Biochemist: The target is a bacterial cytochrome c: MSLITSGLVYKFIISGETEVAPDGRTTLLLEESERDFLLHEMRNFLIAVQQISEGIEKDDMKQIVSAAKKVGSGDLAHVPAGLMAKLPLAAKQMGLSTHKAFDQMAMDAEQLGDKEHTFSQLNQILPTCTACHSIYKVR

The starting design is a 92-residue minibinder: MSEDEEALANIYIAFRLLALVVEDDEVIAAVYRTLRKLARKYFDSFEEFEEAVEERFKELNNGGETEEFIKDMEKEFERKYRDLFRRVEEEE

This is the structural model for those sequences.
Amino acid sequence: MSLITSGLVYKFIISGETEVAPDGRTTLLLEESERDFLLHEMRNFLIAVQQISEGIEKDDMKQIVSAAKKVGSGDLAHVPAGLMAKLPLAAKQMGLSTHKAFDQMAMDAEQLGDKEHTFSQLNQILPTCTACHSIYKVR
Amino acid sequence: MSEDEEALANIYIAFRLLALVVEDDEVIAAVYRTLRKLARKYFDSFEEFEEAVEERFKELNNGGETEEFIKDMEKEFERKYRDLFRRVEEEE
């Protein structure tokens, strides 16, 4: 196994690919396709927020379950390996935590049928959006 | 402010963040329309809801280095979506 291959694996697994932006945030240094995937994921989250909020407004627990499942842990199967290698550990942990939280929301909405509990769970997820967006950016 | 009112304000703040990285006016209008309907269930008017969101923003801005980011986000959000939201409001 070449030292060049081992060095690349170490860099991608341990450090991530970033630089500090003029505004003080950490820029994620992604290929165009990786950046586009991440932005597509942000669109999926916004759609989920819309569908879950609409479900709460209409008292439609089936809509909540369906929307939350779409952005749960099953969605992680589509993340490109190159993107995972470039993300700092903290960014990966926030992303994983967010997907798992939507899994829990879907499960609880199906089992409990309690829109107030769903509302509370959505409130617990969304500060992670603020935290991640205040720390990281894409070019 | 009740737990549910605070939750709704936090949802709107997260919507603002996501709207700045999502370029899909149809989805953004759908979210805004939904939040207007939901806000009327918890607040006497959408204007009262917007006041609660403003107060929540001020609380989040108490956090030092994130303050400038949040201020810039709010300004860009209002500039970018004012006309879209006005059209949604006219549907009502």

How does it sit?

Structural biologist: All structures and binding effects here are computed predictions, not measurements. Binder helix 1 lays I11, A14, L17 and L18 across a surface that includes target M42, L46, F119, L126 and H133. Helix 2 follows target Q50, S53 and E57. In the connecting loop, binder D24 forms a salt bridge with target R43.

Biochemist: What does N10→E/A14→P/A30→L do to this template?

Structural biologist: Predicted affinity is much lower. Binder E10 keeps the hydrogen bond to target N123, P14 touches target C129 as well as L126, and L30 stays against target Q50. Proline may distort helix 1, but the three substitutions cannot be separated.

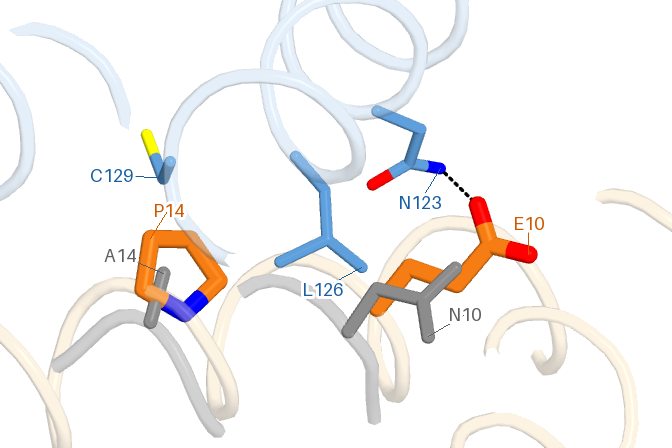
N10→E and A14→P beside target N123, L126 and C129, with old side chains gray, new ones orange and target residues blue. Here and below, any dashes link polar atoms that lie close in one sampled model; some don't hold up in repeat predictions, and the text doesn't count them.

Biochemist: And V21→A/V27→Y/L35→F?

Structural biologist: This is predicted to destabilize the complex greatly, leaving no reliable placement. Binder V21 rests on target M42 and H133, and V27 on target L46 and I47, while L35 only grazes the target. Shrinking one hydrophobic contact while enlarging another could spoil the fit.

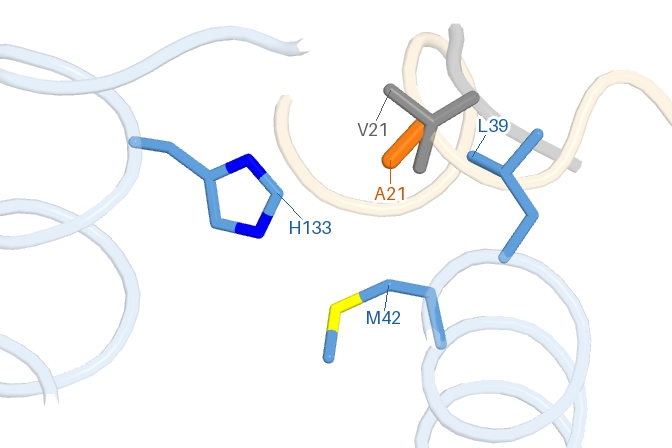
V21→A with target L39, M42 and H133.

Biochemist: What about V31→L, in helix 2?

Structural biologist: Predicted affinity is higher, so this becomes the template. Valine touches target L46 and Q50; leucine touches target V49 and Q50, and binder V27 gains Q50 too. Leucine's longer reach and greater helix propensity may outweigh the losses, which include binder T34's hydrogen bond to target Q50.

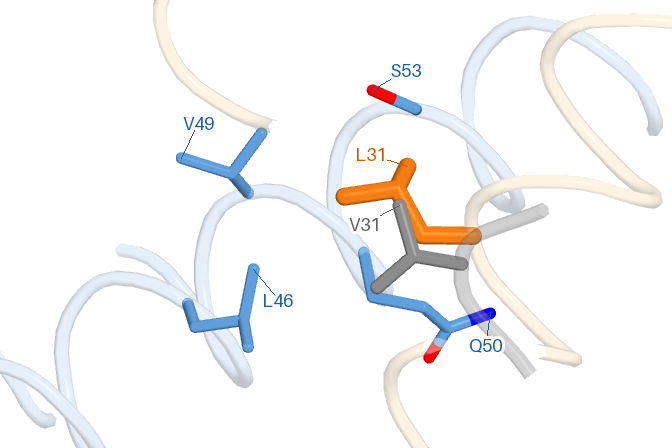
V31→L among target L46, V49, Q50 and S53.

Biochemist: How does D4→N fare, early in helix 1?

Structural biologist: It is predicted to be harmless, but no better, and is not kept. The amide turns a like-charge encounter with target E116 into a hydrogen bond and still lies against target F119. Perhaps water already screens the repulsion at this edge.

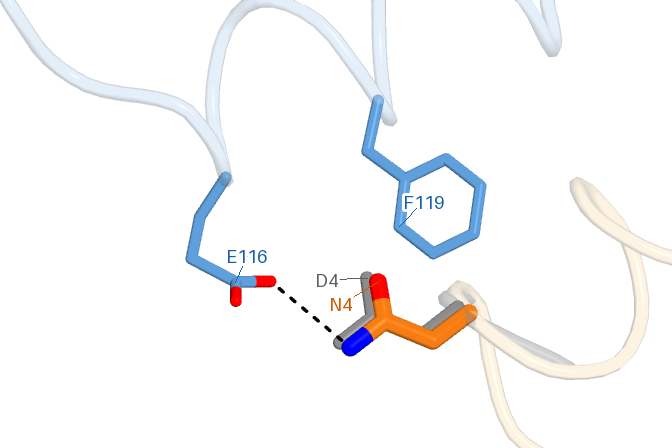
D4→N near target E116 and F119.

Biochemist: What of E54→K in binder helix 3?

Structural biologist: Predicted affinity is essentially unchanged, and the template stays. Neither side chain makes lasting contact with the target, which probably explains why the charge reversal matters so little.

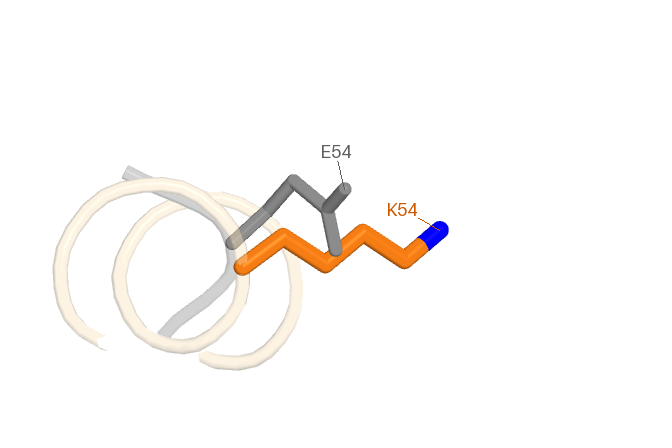
Binder E54→K, with no target residue close enough to draw.

Biochemist: And D24→E in the loop?

Structural biologist: That is predicted to be harmful. Glutamate keeps the salt bridge to target R43 and adds packing against it, but contacts shift elsewhere, with binder T34 leaving target E54. The shorter aspartate may hold the loop in a better position, so charge alone seems insufficient.

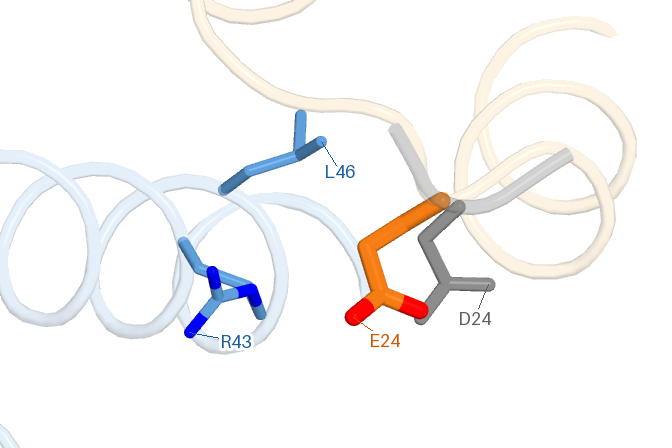
D24→E beside target R43 and L46.

Biochemist: What happens with A7→L/L8→N/L17→Y, all in helix 1?

Structural biologist: Predicted affinity is far lower. Binder L7 still meets target F119 and N123, N8 still skims F119, and Y17 still meets target T130 and H133. However, binder L18 loses target F45, and binder K41 loses its salt bridge to target E57. Added bulk may displace the helix.

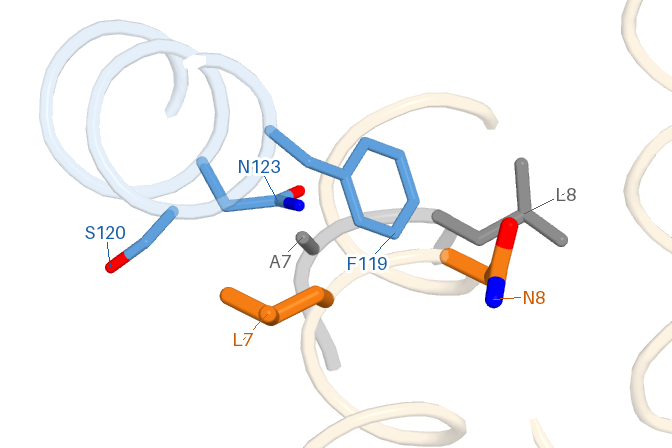
A7→L and L8→N near target F119, S120 and N123.

Biochemist: And T34→Q alone?

Structural biologist: It is predicted to destabilize the complex severely, and the pose becomes uncertain. Binder T34 sits against target S53 and E54, where the facing helices may leave too little room for a long glutamine.

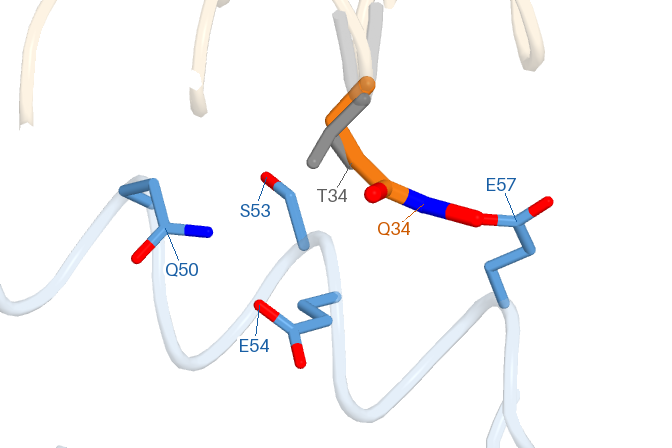
T34→Q with target Q50, S53, E54 and E57.

Biochemist: How about L31→Y/T34→V/Y42→D?

Structural biologist: The combination is predicted to be very harmful. Binder Y31 adds contact with target L46, and V34 keeps threonine's partners, but D42 gives up tyrosine's contact with target F119. Binder K41 also loses its salt bridge and approaches the like charge of target K115. Losing aromatic packing could contribute, though no substitution is isolated.

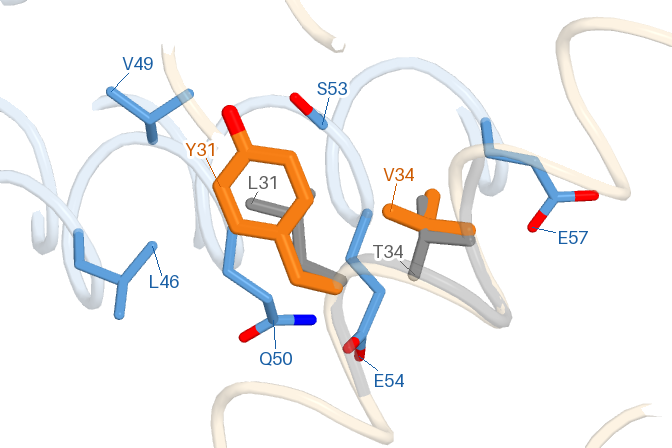
T34→V and L31→Y facing target L46, V49, Q50, S53, E54 and E57.

Biochemist: What comes of L17→Q/V21→L in helix 1?

Structural biologist: The pair is predicted to stabilize the complex and joins the template. Binder Q17 keeps leucine's packing on target T130 and H133 and adds a hydrogen bond to T130. Binder position 21 moves from target M42 to L39 and H133, while binder N61 gains a hydrogen bond to target S134. An amide plausibly suits that polar patch and leucine the nonpolar one beside it, but either could be responsible.

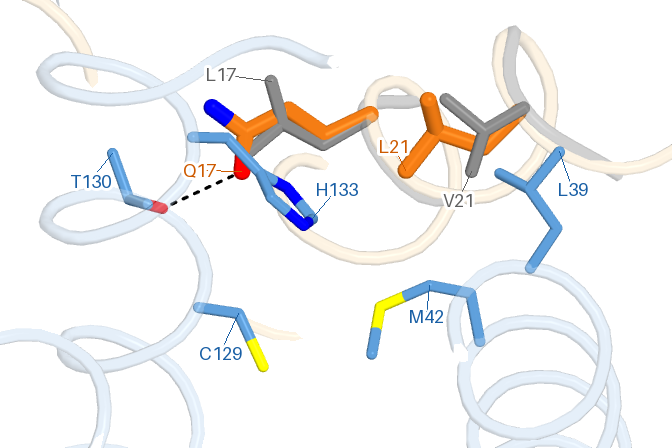
L17→Q and V21→L with target L39, M42, C129, T130 and H133.

Biochemist: And D4→N/N61→L?

Structural biologist: Predicted affinity is about the same, so neither is kept. Binder N4 again hydrogen-bonds to target E116, while L61 loses the bond to target S134 and hardly reaches it. Since D4→N was neutral earlier, the S134 bond looks dispensable here.

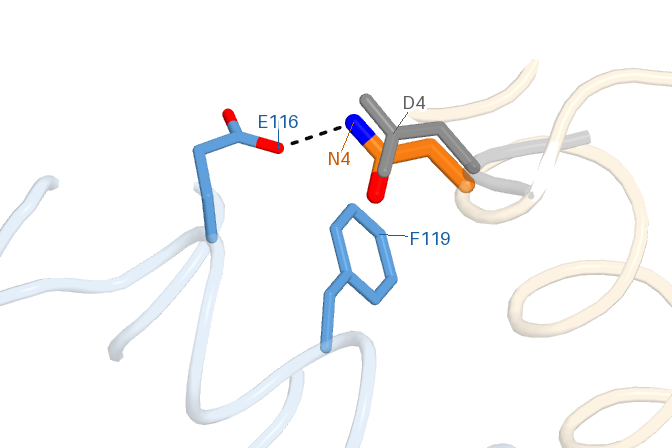
D4→N beside target E116 and F119.

Biochemist: What does L8→Y/I28→A/F69→M do?

Structural biologist: Predicted affinity is much lower, with no dependable pose. In the template, binder L8 contacts target F119, I28 brushes target L46, and F69 lies on target D23 and R25. Trimming I28 and F69 might also weaken the binder's own packing.

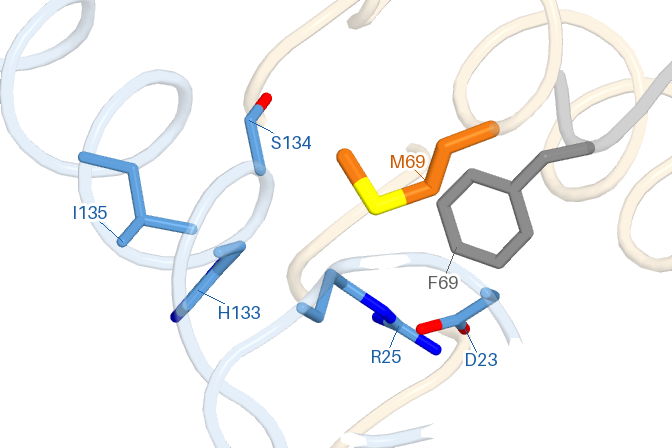
F69→M near target D23, R25, H133, S134 and I135.

Biochemist: And E6→R/V22→L?

Structural biologist: Together they are predicted to be strongly harmful. Binder R6 settles against target N123, and L22 keeps valine's contacts with target M42, R43 and L46. Binder N61 loses its bond to target S134, but that seemed dispensable, so the contacts leave the drop unexplained.

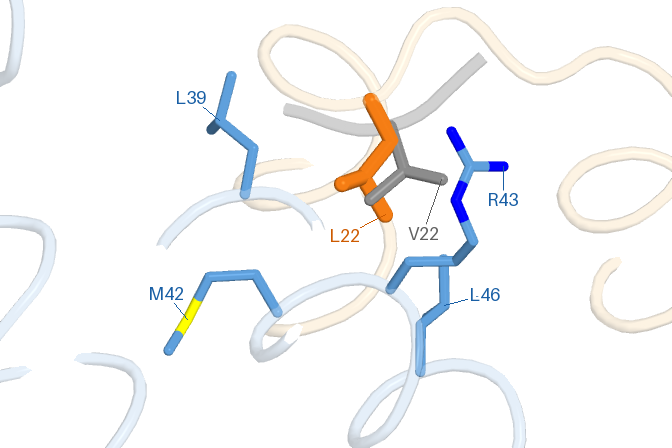
V22→L among target L39, M42, R43 and L46.

Biochemist: How does L8→F/L18→I/I28→W turn out?

Structural biologist: It is predicted to destabilize the complex greatly, and no trustworthy arrangement emerges. Binder L18 nestles among target M42, L46 and H133, where isoleucine's branching may fit poorly. The new rings could equally crowd target F119 and L46.

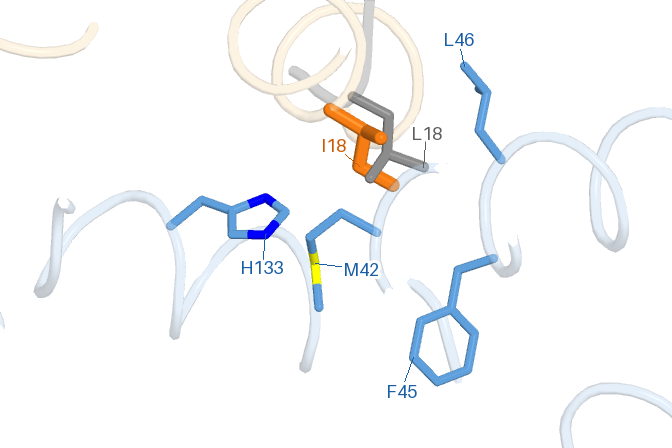
L18→I with target M42, F45, L46 and H133.

Biochemist: What about N10→D/E65→S?

Structural biologist: Predicted affinity is far lower, and the binder's placement is unclear. Binder N10 hydrogen-bonds to target N123 and touches P127, while binder E65 rests on target S134. Aspartate cannot donate a side-chain hydrogen bond and is costly to bury, though the serine may matter too.

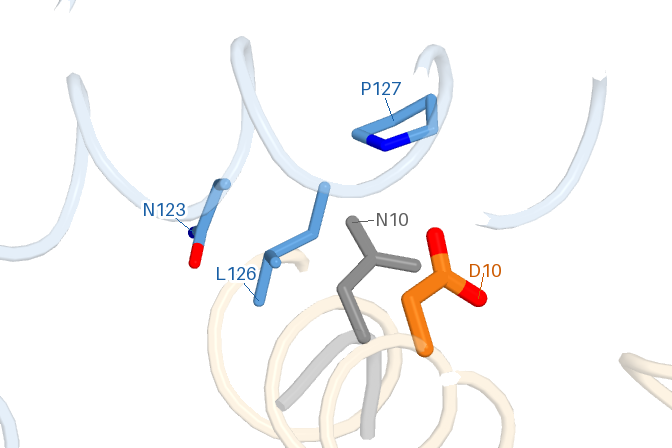
N10→D near target N123, L126 and P127.

Biochemist: And A30→F, in helix 2?

Structural biologist: This single substitution is predicted to be very harmful, leaving no convincing pose. Binder A30 lies against target Q50, probably too closely to admit a ring. The earlier set containing A30→L is also consistent with a preference for something small.

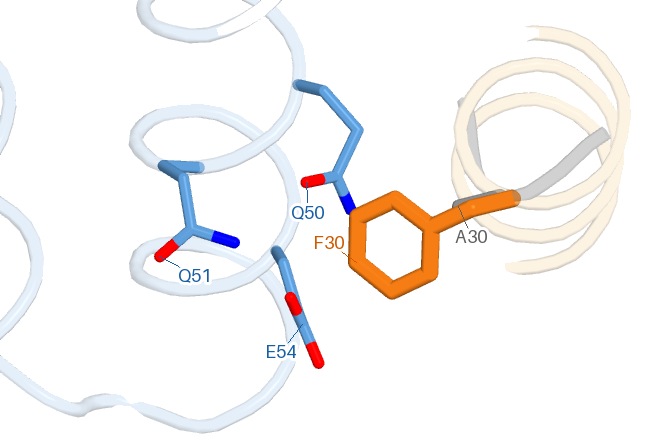
A30→F laid onto the earlier design's pose, beside target Q50, Q51 and E54.

Biochemist: What follows from F15→M/A19→G/K75→E?

Structural biologist: Predicted affinity is higher, and all three enter the template. None of the new residues contacts the target steadily, and the old F15 only grazes target L46. Elsewhere, binder E6 gains a hydrogen bond to target N123, N10 reaches target L126 and I28 reaches target L46, while some helix 1 contacts disappear. The benefit may come indirectly from the helices resettling.

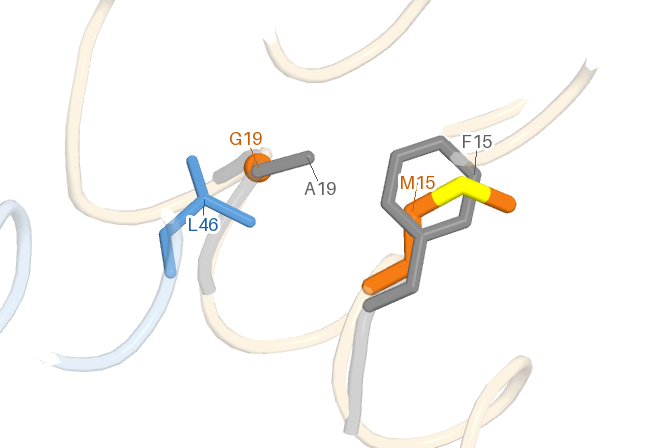
F15→M and A19→G with target L46.

Biochemist: And E6→V?

Structural biologist: It is predicted to be harmless, without any gain, and is not kept. Valine replaces the hydrogen bond to target N123 with packing, and binder E3 picks up a backbone hydrogen bond to that residue, which may compensate.

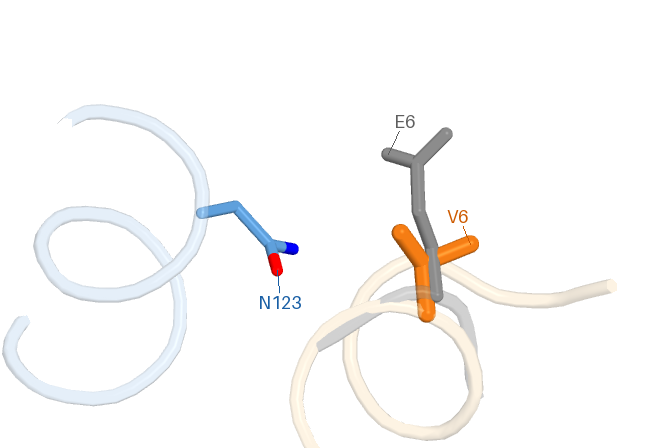
E6→V beside target N123.

Biochemist: What about N61→L/E65→S?

Structural biologist: The pair is predicted to destabilize the complex severely, with no well-defined pose. Binder N61 bonds to target S134, whereas E65 now has no stable target contact. N61→L was tolerated on an earlier template, and both sets containing E65→S fare badly. That casts suspicion on the serine, perhaps through loop shape, although it never appears alone.

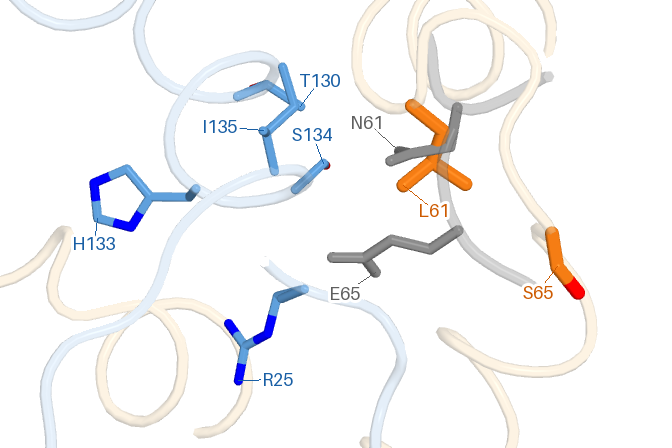
N61→L and E65→S laid onto the earlier design's pose, with target R25, T130, H133, S134 and I135.

Biochemist: Which design is best overall?

Structural biologist: The one carrying F15→M/L17→Q/A19→G/V21→L/V31→L/K75→E. Its predicted affinity is far higher than the starting design's, and its interface is modelled with confidence.

Its sequence is: MSEDEEALANIYIAMRQLGLLVEDDEVIAALYRTLRKLARKYFDSFEEFEEAVEERFKELNNGGETEEFIKDMEEEFERKYRDLFRRVEEEE

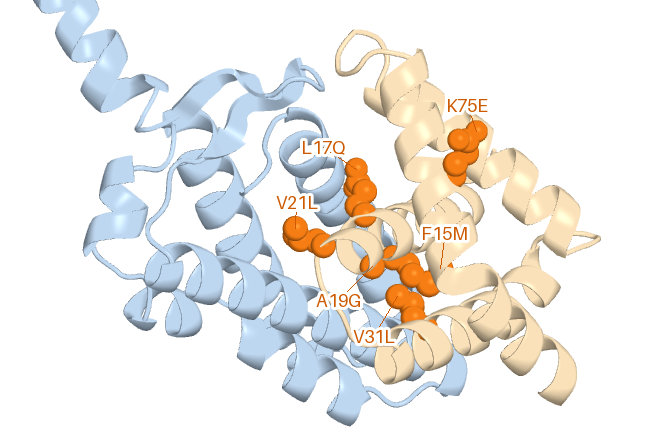
The whole final complex, with the target pale blue, the binder pale orange and side chains that differ from the start as orange spheres.

Biochemist: So what does this target want from a binder?

Structural biologist: The predictions favor aliphatic side chains at binder positions 18, 21, 22 and 27, covering target L39, M42, L46 and I47, and leucine at 31 against target Q50. Binder L8, I11 and Y42 cover the hydrophobic patch of target F119, L122 and L126. The favored polar partners are binder N10 for target N123, Q17 for target T130, and the short D24 for target R43. Binder positions 4, 6 and 54 tolerate the changes tried.

The clearest things to avoid are a bulky residue at binder position 30, a long one at 34 and glutamate at 24. Proline in helix 1, serine at 65 and extra aromatic rings at the interface also look unfavorable, though that evidence comes only from combined substitutions.